How does an antibody hold on to a surface that is mostly charged and polar? This site, on a KTSC domain-containing protein from an unclassified Mesorhizobium, sets arginines and a lysine among acidic side chains, amides and a few aromatic rings, largely on strands and loops. Water already suits most of these groups, so a binder must offer something in exchange for displacing it.

The target sequence: MPSTLIRRTEYDPDKRILSVWLVTSGKRYEFEDVPPETFAAFRSAFAKGRYFNSHIRNQFRYRRSDS

The starting antibody Fv, with its heavy and light variable domains: VH: EVQLVQSGAEVKKPGESLKISCKGSGYSFTSYWIGWVRQMPGKGLEWMGIIYPGNSNTRYSPSFQGQVTISADKSISTAYLQWSSLKASDTAMYYCARLKNIGLKDEAYDYWGQGTLVTVSS VL: QSVLTQPPSVSGAPGQRVTISCTGSSSNIGPGQHVHWYQQLPGTAPKLLIYGDDKRASGVPDRFSGSKSGTSASLAITGLQSEDEADYYCQSYDLSLRADVFGGGTKLTVL

The two are predicted to dock like this:
């Protein structure tokens, strides 16, 4: 299902970086050291915004960018 | 009330092992990162590393990688900092602190333990 | 040889204004990186003072303020009081080191 919180996601499995573009800020957030299995669960989640807030938002260090 | 209570002061000799603790209470322990910060006598704060107790995700400062082990036991809401072989240069105050993620903007250490003084001398 | 550079000391008279600088680089003080400030009173643990560049922590008087411009941040203290005598540290997340970094600390003396 589409998320009203999340506009776009990308995952780099080699660097284990999960990029999330948030609707409200319009910014890209790059989460570090995200396991492939976490990305797979996130991608498969019925409520992606809820999964993000519960399992990603607080569990990984991140960087911000405008892209 | 949020509290981080650290184990008591330690007096050790070079080459001995040590594990100090930081017990969190008054909040969901597994939902916040716990960082460790060294302060050598008369010196500033040095970030050593951090752990997310919910999944044991751990990161070390390059300066401390391989020098210490950071771990947690979420069943007793406790984080640990551990040395396998202490050096005299490890004499310092060690703080644990909780990292608060405020809306993906503001990751700041909002609560600190009282500190554990470790003295390593022969 | 802190990643973030602060003056070792600053001083001011009661009632005056002082500023404490924190100079970094684009990897730690840039558009996507926030600066936080901690106060360490003598013999005590650090306490969060300013977070997110310019937001005061709970219970912090409005005479403390923070700002960020370019790759530098500043803590301003107005209406200086003797109780403000402490060490002050800036802190951010460094993207290259993938680590939190602290400034070397600034000792504030109230004359």
């Amino acid at each position: 299902m589409p998320s009203t919180l999340i506009r776009r996601t990308e995952y780099d499995p080699d660097k284990r970086i999960l990029s999330v573009w948030l609707v409200t800020s319009g910014k890209r957030y790059e989460f570090e050291d995200v396991p492939p299995e976490t990305f797979a669960a996130f991608r498969s989640a019925f409520a992606k915004g809820r999964y993000f807030n519960s399992h990603i938002r607080n569990q990984f260090r991140y960087r911000r960018s405008d892209s | 009330e949020v509290q981080l209570v650290q184990s008591g002061a330690e007096v050790k000799k070079p080459g001995e092992s040590l594990k100090i603790s930081c017990k969190g209470s008054g909040y969901s322990f597994t939902s916040y990162w716990i960082g460790w910060v060294r302060q050598m006598p008369g010196k500033g704060l040095e970030w050593m590393g951090i752990i997310y107790p919910g999944n044991s995700n751990t990161r070390y400062s390059p300066s401390f990688q391989g020098q210490v082990t950071i771990s947690a036991d979420k069943s007793i809401s406790t984080a640990y900092l551990q040395w396998s072989s202490l050096k005299a240069s490890d004499t310092a105050m060690y703080y644990c602190a909780r990292l608060k993620n405020i809306g993906l903007k503001d990751e700041a250490y909002d609560y600190w333990g009282q500190g554990t003084l470790v003295t390593v001398s022969s | 040889q802190s990643v973030l550079t602060q003056p070792p000391s600053v001083s001011g008279a009661p009632g005056q204004r002082v500023t404490i600088s924190c100079t970094g680089s684009s990897s730690n003080i840039g558009p996507g990186q926030h600066v936080h400030w901690y106060q360490q009173l003598p013999g005590t643990a650090p306490k969060l003072l300013i977070y997110g560049d310019d937001k005061r922590a709970s219970g912090v008087p409005d005479r403390f303020s923070g700002s960020k411009s370019g790759t530098s941040a500043s803590l301003a203290i107005t209406g200086l009081q003797s109780e403000d005598e402490a060490d002050y540290y800036c802190q951010s997340y460094d993207l290259s080191l993938r680590a939190d970094v602290f400034g070397g600390g600034t000792k504030l003396t109230v004359l």

All structures and binding effects here are computed, and none has been checked by experiment. Residues are numbered sequentially along each chain, without a standard antibody scheme. Each variant makes one swap in the baseline, meaning the best design so far, which at first is the starting Fv.

Light G32, in CDR-L1, only grazes target R64. Imagine a variant that differs from the baseline only by light G32D: how would its affinity compare?

Result: Predicted affinity is roughly unchanged, and the baseline stays. The aspartate forms a salt bridge with target K27 and lies against target R64, with a backbone hydrogen bond there too. It also sits near the negative charge of target D66, which may offset the attraction in this setting.

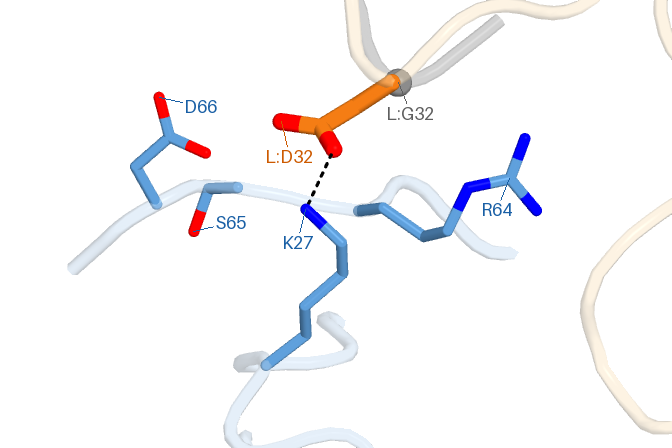
Light G32D near target K27, R64, S65 and D66, with the old residue gray, the new one orange and the target blue. These views use one predicted model apiece and draw its polar contacts as dashes; the text follows the consensus of the predictions, so the two can differ.

Light R98, in CDR-L3, makes a salt bridge with target D33. Does light R98E reduce affinity?

Result: Yes, predicted affinity falls sharply, so the arginine stays. The variant cannot be placed reliably on the target. Reversing the charge probably turns attraction into repulsion beside the acidic pair, target E32 and D33.

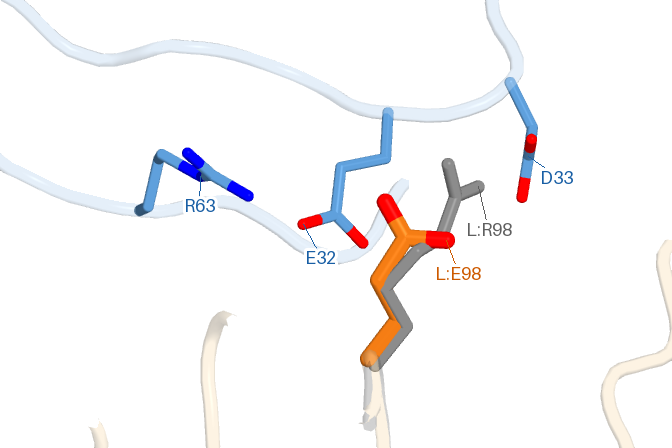
Light R98E, overlaid on the baseline pose, with target E32, D33 and R63.

Heavy G103, in CDR-H3, makes only glancing contact with target R57. Which binds more tightly, the heavy G103F variant or the baseline?

Result: Neither; they are predicted to be about equivalent, and the baseline stands. The phenylalanine finds no lasting contact with the target. There seems to be room for a ring, but little for it to rest against.

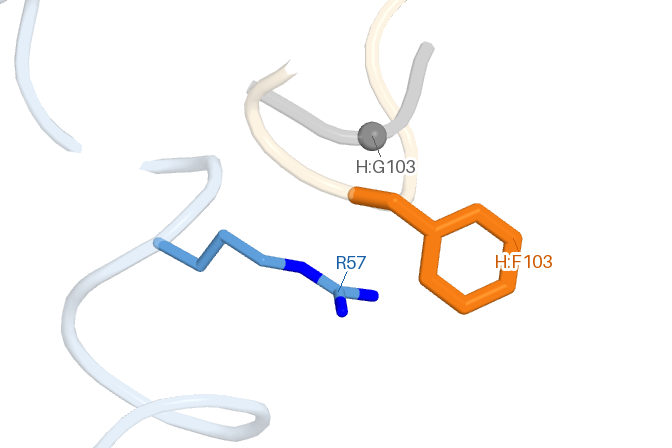
Heavy G103F beside target R57.

Heavy W33, in CDR-H1, hydrogen-bonds to the backbone of target N58 and lies against target Q59, F60 and R61. Would heavy W33Y strengthen the grip?

Result: No, the modelled grip is far weaker, and the swap is dropped. No dependable binding geometry emerges. Tyrosine is also aromatic, but it probably cannot match the broad face of the indole while placing a hydrogen-bond donor in the same spot.

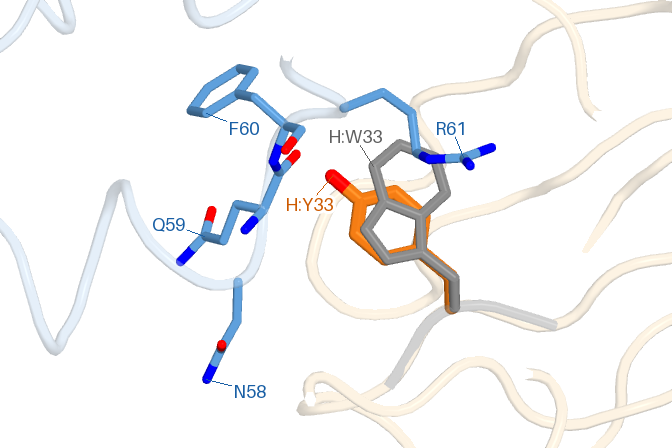
Heavy W33Y, overlaid on the baseline pose, with target N58, Q59, F60 and R61.

Light L95, in CDR-L3, rests against target R63. What does light L95V do to the strength of the complex?

Result: It is predicted to strengthen it, and this variant becomes the baseline. Valine rests against the same arginine, so the contacts do not explain the gain. One possibility is that a shorter, branched side chain gives up less freedom when it settles there.

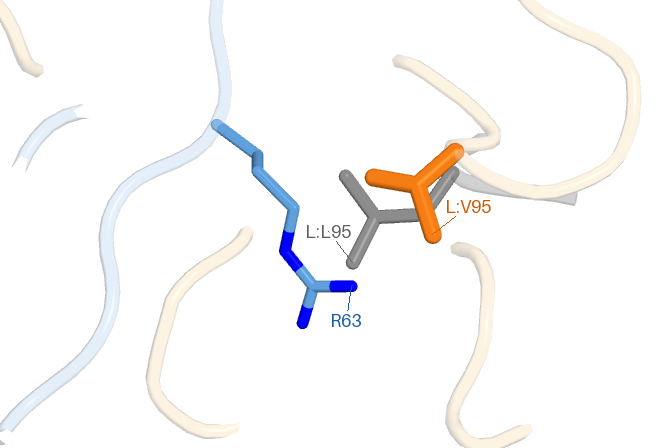
Light L95V beside target R63.

Heavy N101, in CDR-H3, hydrogen-bonds to the backbone of target R57, and both touches and hydrogen-bonds to target N58. Should we expect the heavy N101D variant to keep, gain or lose binding?

Result: It is expected to lose a great deal, and the asparagine stays. The variant's position on the target is uncertain. Aspartate has nearly the same shape, but its side chain cannot donate a hydrogen bond, and its charge may be costly to take out of water.

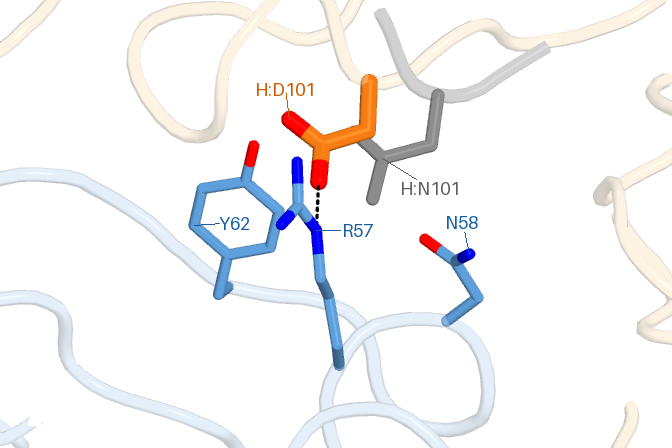
Heavy N101D with target R57, N58 and Y62.

In the baseline carrying light V95, light G32 still only brushes target R64. Picture this design with light G32D as its only change: how would affinity compare?

Result: Predicted affinity is higher, and the swap joins the baseline. As before, the aspartate forms a salt bridge with target K27, meets target R64 through packing and a backbone hydrogen bond, and lies near target D66. Pairing with the basic residues plausibly helps, but these contacts do not explain why the same swap was neutral earlier. The backgrounds differ only at light position 95, so the benefit may depend on context or reflect variability in the predictions.

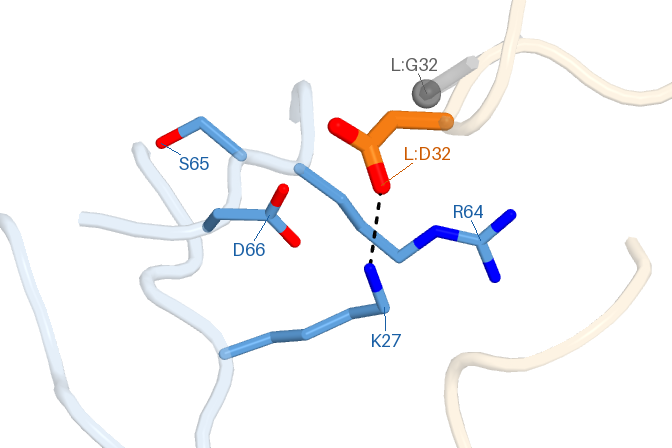
Light G32D with target K27, R64, S65 and D66.

Heavy N57, in CDR-H2, only skims target Q59 and F60 in this baseline. Does heavy N57I reduce affinity?

Result: Yes, computed affinity drops steeply, and the swap is set aside. There is no trustworthy bound structure to inspect. In the starting design this asparagine hydrogen-bonds to the backbone of target Q59, which suggests a polar niche ill suited to a branched hydrocarbon. Isoleucine might also disturb the loop.

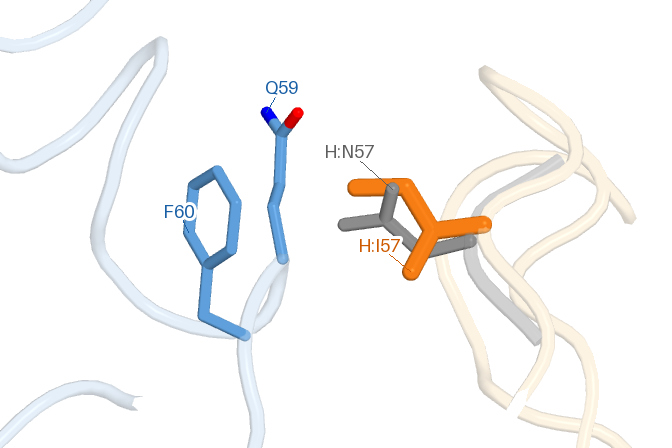
Heavy N57I, overlaid on the baseline pose, with target Q59 and F60.

Heavy D106, in CDR-H3, has no persistent contact with the target. Would heavy D106Y tighten the antibody's hold?

Result: Yes, predicted binding strengthens, and this is the new baseline. The tyrosine makes no persistent contact either. Elsewhere, heavy K105 now leans on target R64, while heavy N101 loses its hydrogen bond to target N58. The effect may be indirect, through the loop's shape or charge, but the contacts do not settle the cause.

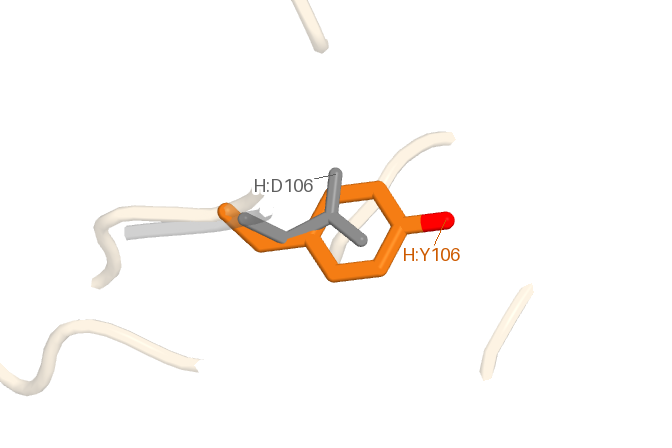
Heavy D106Y, with no target residue near enough to be drawn.

Heavy W33 still spans target Q59, F60 and R61 and hydrogen-bonds to the backbone of target N58. What does heavy W33D do to the strength of the complex?

Result: It greatly weakens the modelled complex, so the tryptophan remains. The variant finds no well-defined placement. Aspartate lacks both the ring surface and the donor, and taken with the tyrosine result, this suggests that the particular size and geometry of the indole matter.

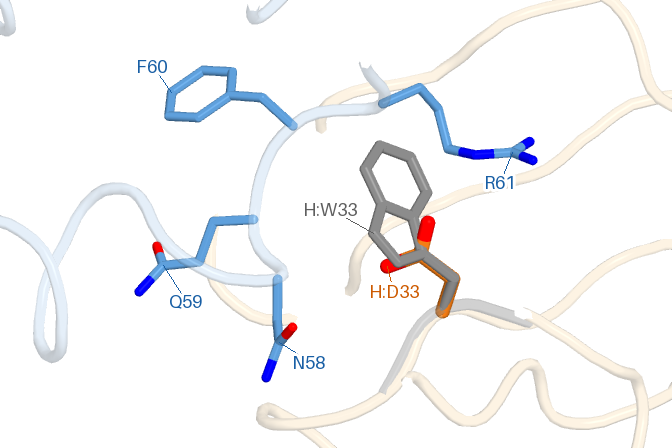
Heavy W33D, overlaid on the baseline pose, with target N58, Q59, F60 and R61.

Heavy Y52, in CDR-H2, sits against target Q59. Compare the heavy Y52F variant with the baseline: which binds more tightly?

Result: The predictions put them about level, and the tyrosine is kept. Phenylalanine sits against target Q59 as well. Since the swap removes only a hydroxyl, that group appears to contribute little.

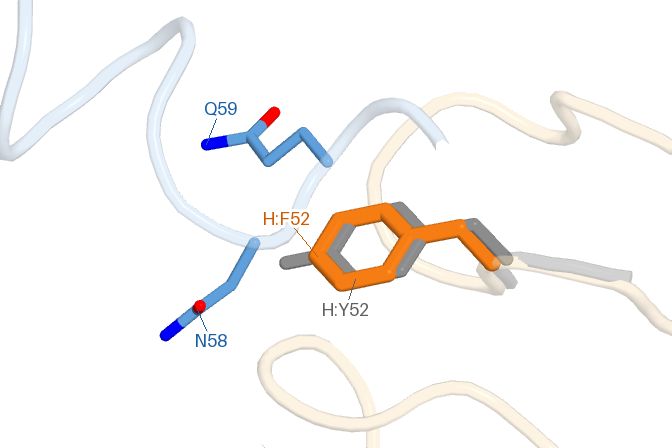
Heavy Y52F with target N58 and Q59.

Heavy R59, in CDR-H2, forms salt bridges with target E32 and D33 and presses against target E32 and R61. Is the heavy R59E variant likely to keep, gain or lose binding?

Result: A large loss is predicted, and the baseline holds. How the variant would sit is unresolved. As with light R98E, the likely trouble is an acid facing the target's acidic pair where a positive charge used to be.

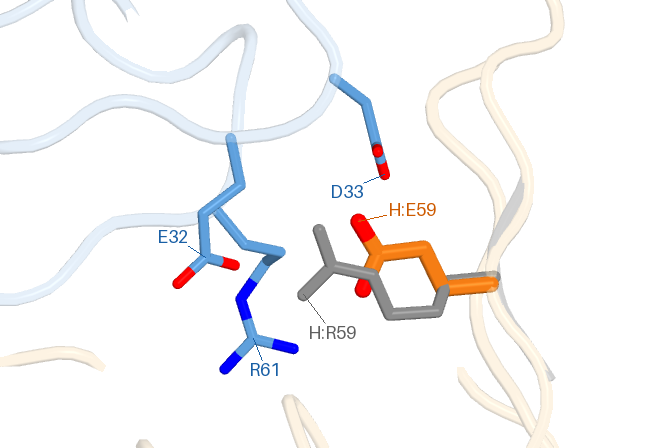
Heavy R59E, overlaid on the baseline pose, with target E32, D33 and R61.

Heavy L99, in CDR-H3, lies against target R61. Suppose the only change is heavy L99V: how would affinity compare?

Result: Predicted affinity is much lower, and the leucine stays. Valine makes no sustained target contact, and its surroundings shift. Heavy I50 now touches target R61, heavy L104 touches target F31, and heavy N101 trades its hydrogen bond to target Y62 for one to target N58. Heavy R59 loses its packing against target E32, as does heavy K105 against target R64. Valine is probably too short to reach, and the new contacts apparently do not compensate.

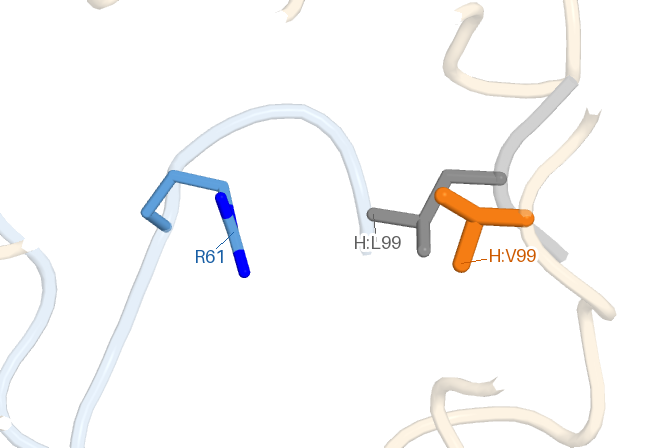
Heavy L99V beside target R61.

Heavy K105, in CDR-H3, leans on target R64. Does heavy K105E reduce affinity?

Result: Yes, affinity is predicted to decrease, and the lysine is retained. The glutamate residue makes a backbone hydrogen bond to target R64, but no salt bridge, and the packing is gone. That lost packing may be the cost: an opposite charge nearby is no guarantee of a useful ion pair.

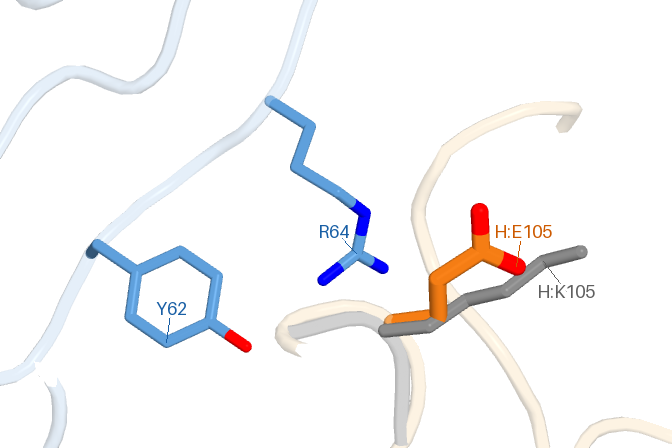
Heavy K105E with target Y62 and R64.

Light D32 now forms salt bridges with target K27 and R64 and rests on the latter, still close to target D66. Which binds more tightly, the light D32V variant or the baseline?

Result: The baseline, by a wide predicted margin, so it stays. Valine still touches target R64, but the salt bridges vanish, and light H34 loses its hydrogen bond to that arginine. Any relief from repulsion by target D66 seems too small to repay these losses.

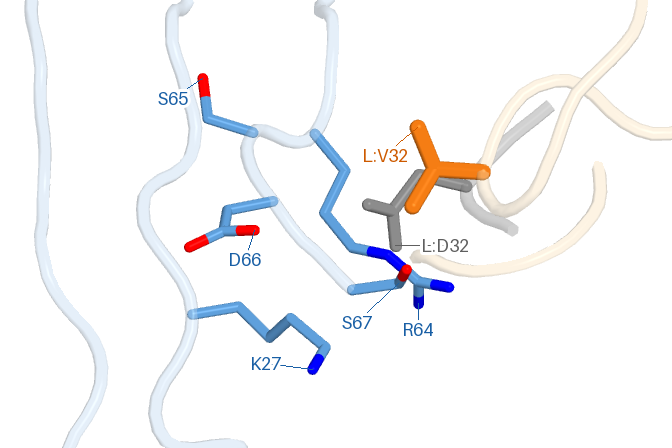
Light D32V with target K27, R64, S65, D66 and S67.

In the present baseline, heavy N101 touches target N58 and hydrogen-bonds to target Y62. Would heavy N101D strengthen the grip in this setting?

Result: No, the computed grip is again far weaker, and the swap is rejected. Once more, no reliable bound arrangement appears. The asparagine's partners have changed while the penalty persists, which suggests that this spot favors a neutral amide over a negative charge.

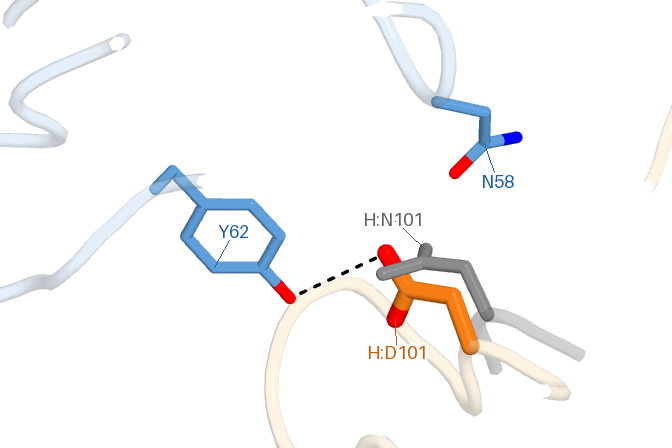
Heavy N101D with target N58 and Y62.

Heavy Y52 continues to rest on target Q59. What does heavy Y52L do to the strength of the complex?

Result: It is predicted to weaken it, and the baseline is unchanged. Leucine still touches target Q59, but heavy W33 no longer does, while light Y93 gains packing against target E32. Because phenylalanine is tolerated, a flat ring here may help position the nearby tryptophan.

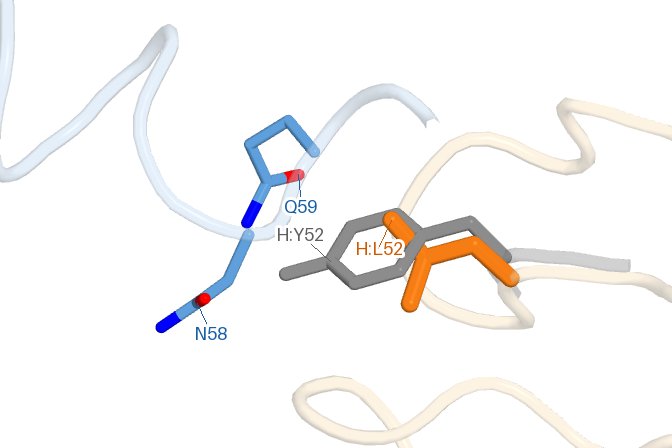
Heavy Y52L with target N58 and Q59.

Return to light D32, with its salt bridges to target K27 and R64. Would you expect the light D32W variant to keep, gain or lose binding?

Result: It is expected to lose heavily, so the aspartate stays. Tryptophan spreads over target K27, R64, S65 and D66, and heavy N55 gains a hydrogen bond to target Q59, but the salt bridges are gone. As with valine, nonpolar contact seems a poor substitute for charge pairing here.

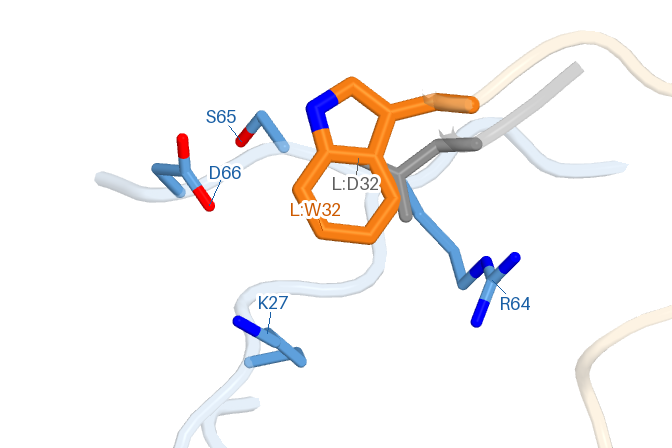
Light D32W with target K27, R64, S65 and D66.

The best design overall carries light L95V + light G32D + heavy D106Y. It is predicted to bind far better than the start, and its interface is modelled with confidence.

Its sequence: VH: EVQLVQSGAEVKKPGESLKISCKGSGYSFTSYWIGWVRQMPGKGLEWMGIIYPGNSNTRYSPSFQGQVTISADKSISTAYLQWSSLKASDTAMYYCARLKNIGLKYEAYDYWGQGTLVTVSS VL: QSVLTQPPSVSGAPGQRVTISCTGSSSNIGPDQHVHWYQQLPGTAPKLLIYGDDKRASGVPDRFSGSKSGTSASLAITGLQSEDEADYYCQSYDVSLRADVFGGGTKLTVL

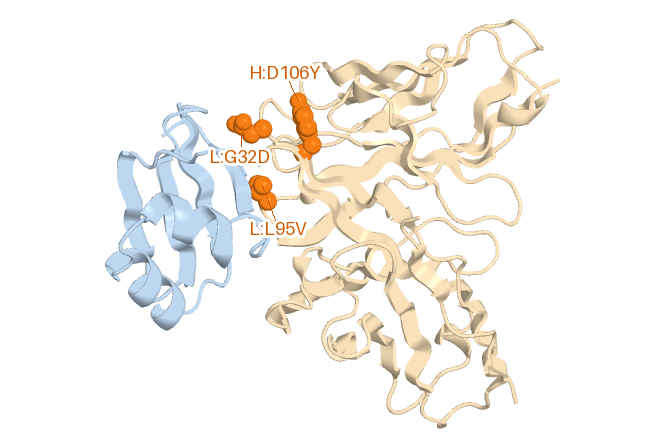
The whole final complex, with the target pale blue, the binder pale orange and the side chains that differ from the start as orange spheres.

So what does this target want from a binder? The predictions favor charges matched patch by patch: aspartate at light 32 for target K27 and R64, and arginines at heavy 59 and light 98 beside target E32 and D33. Around target R61 they favor tryptophan at heavy 33 and the reach of leucine at heavy 99. They also favor an aromatic ring at heavy 52 and neutral, polar asparagines at heavy 57 and 101. Valine at light 95 and tyrosine at heavy 106 are preferred too, for less evident reasons.

Other positions support the modelled interface but are untested by swaps. Heavy E107 and light D100 form salt bridges with target R61, heavy L104 nestles among target Y29, F52, R57 and Y62, and light H34 and Y93 hydrogen-bond to target R64 and E32, respectively.

The predictions argue against acids facing the target's acidic pair or at heavy 101 and 105, against smaller side chains at heavy 33 and 99, and against hydrophobic replacements at light 32 and heavy 57, even when the replacement covers more of the target.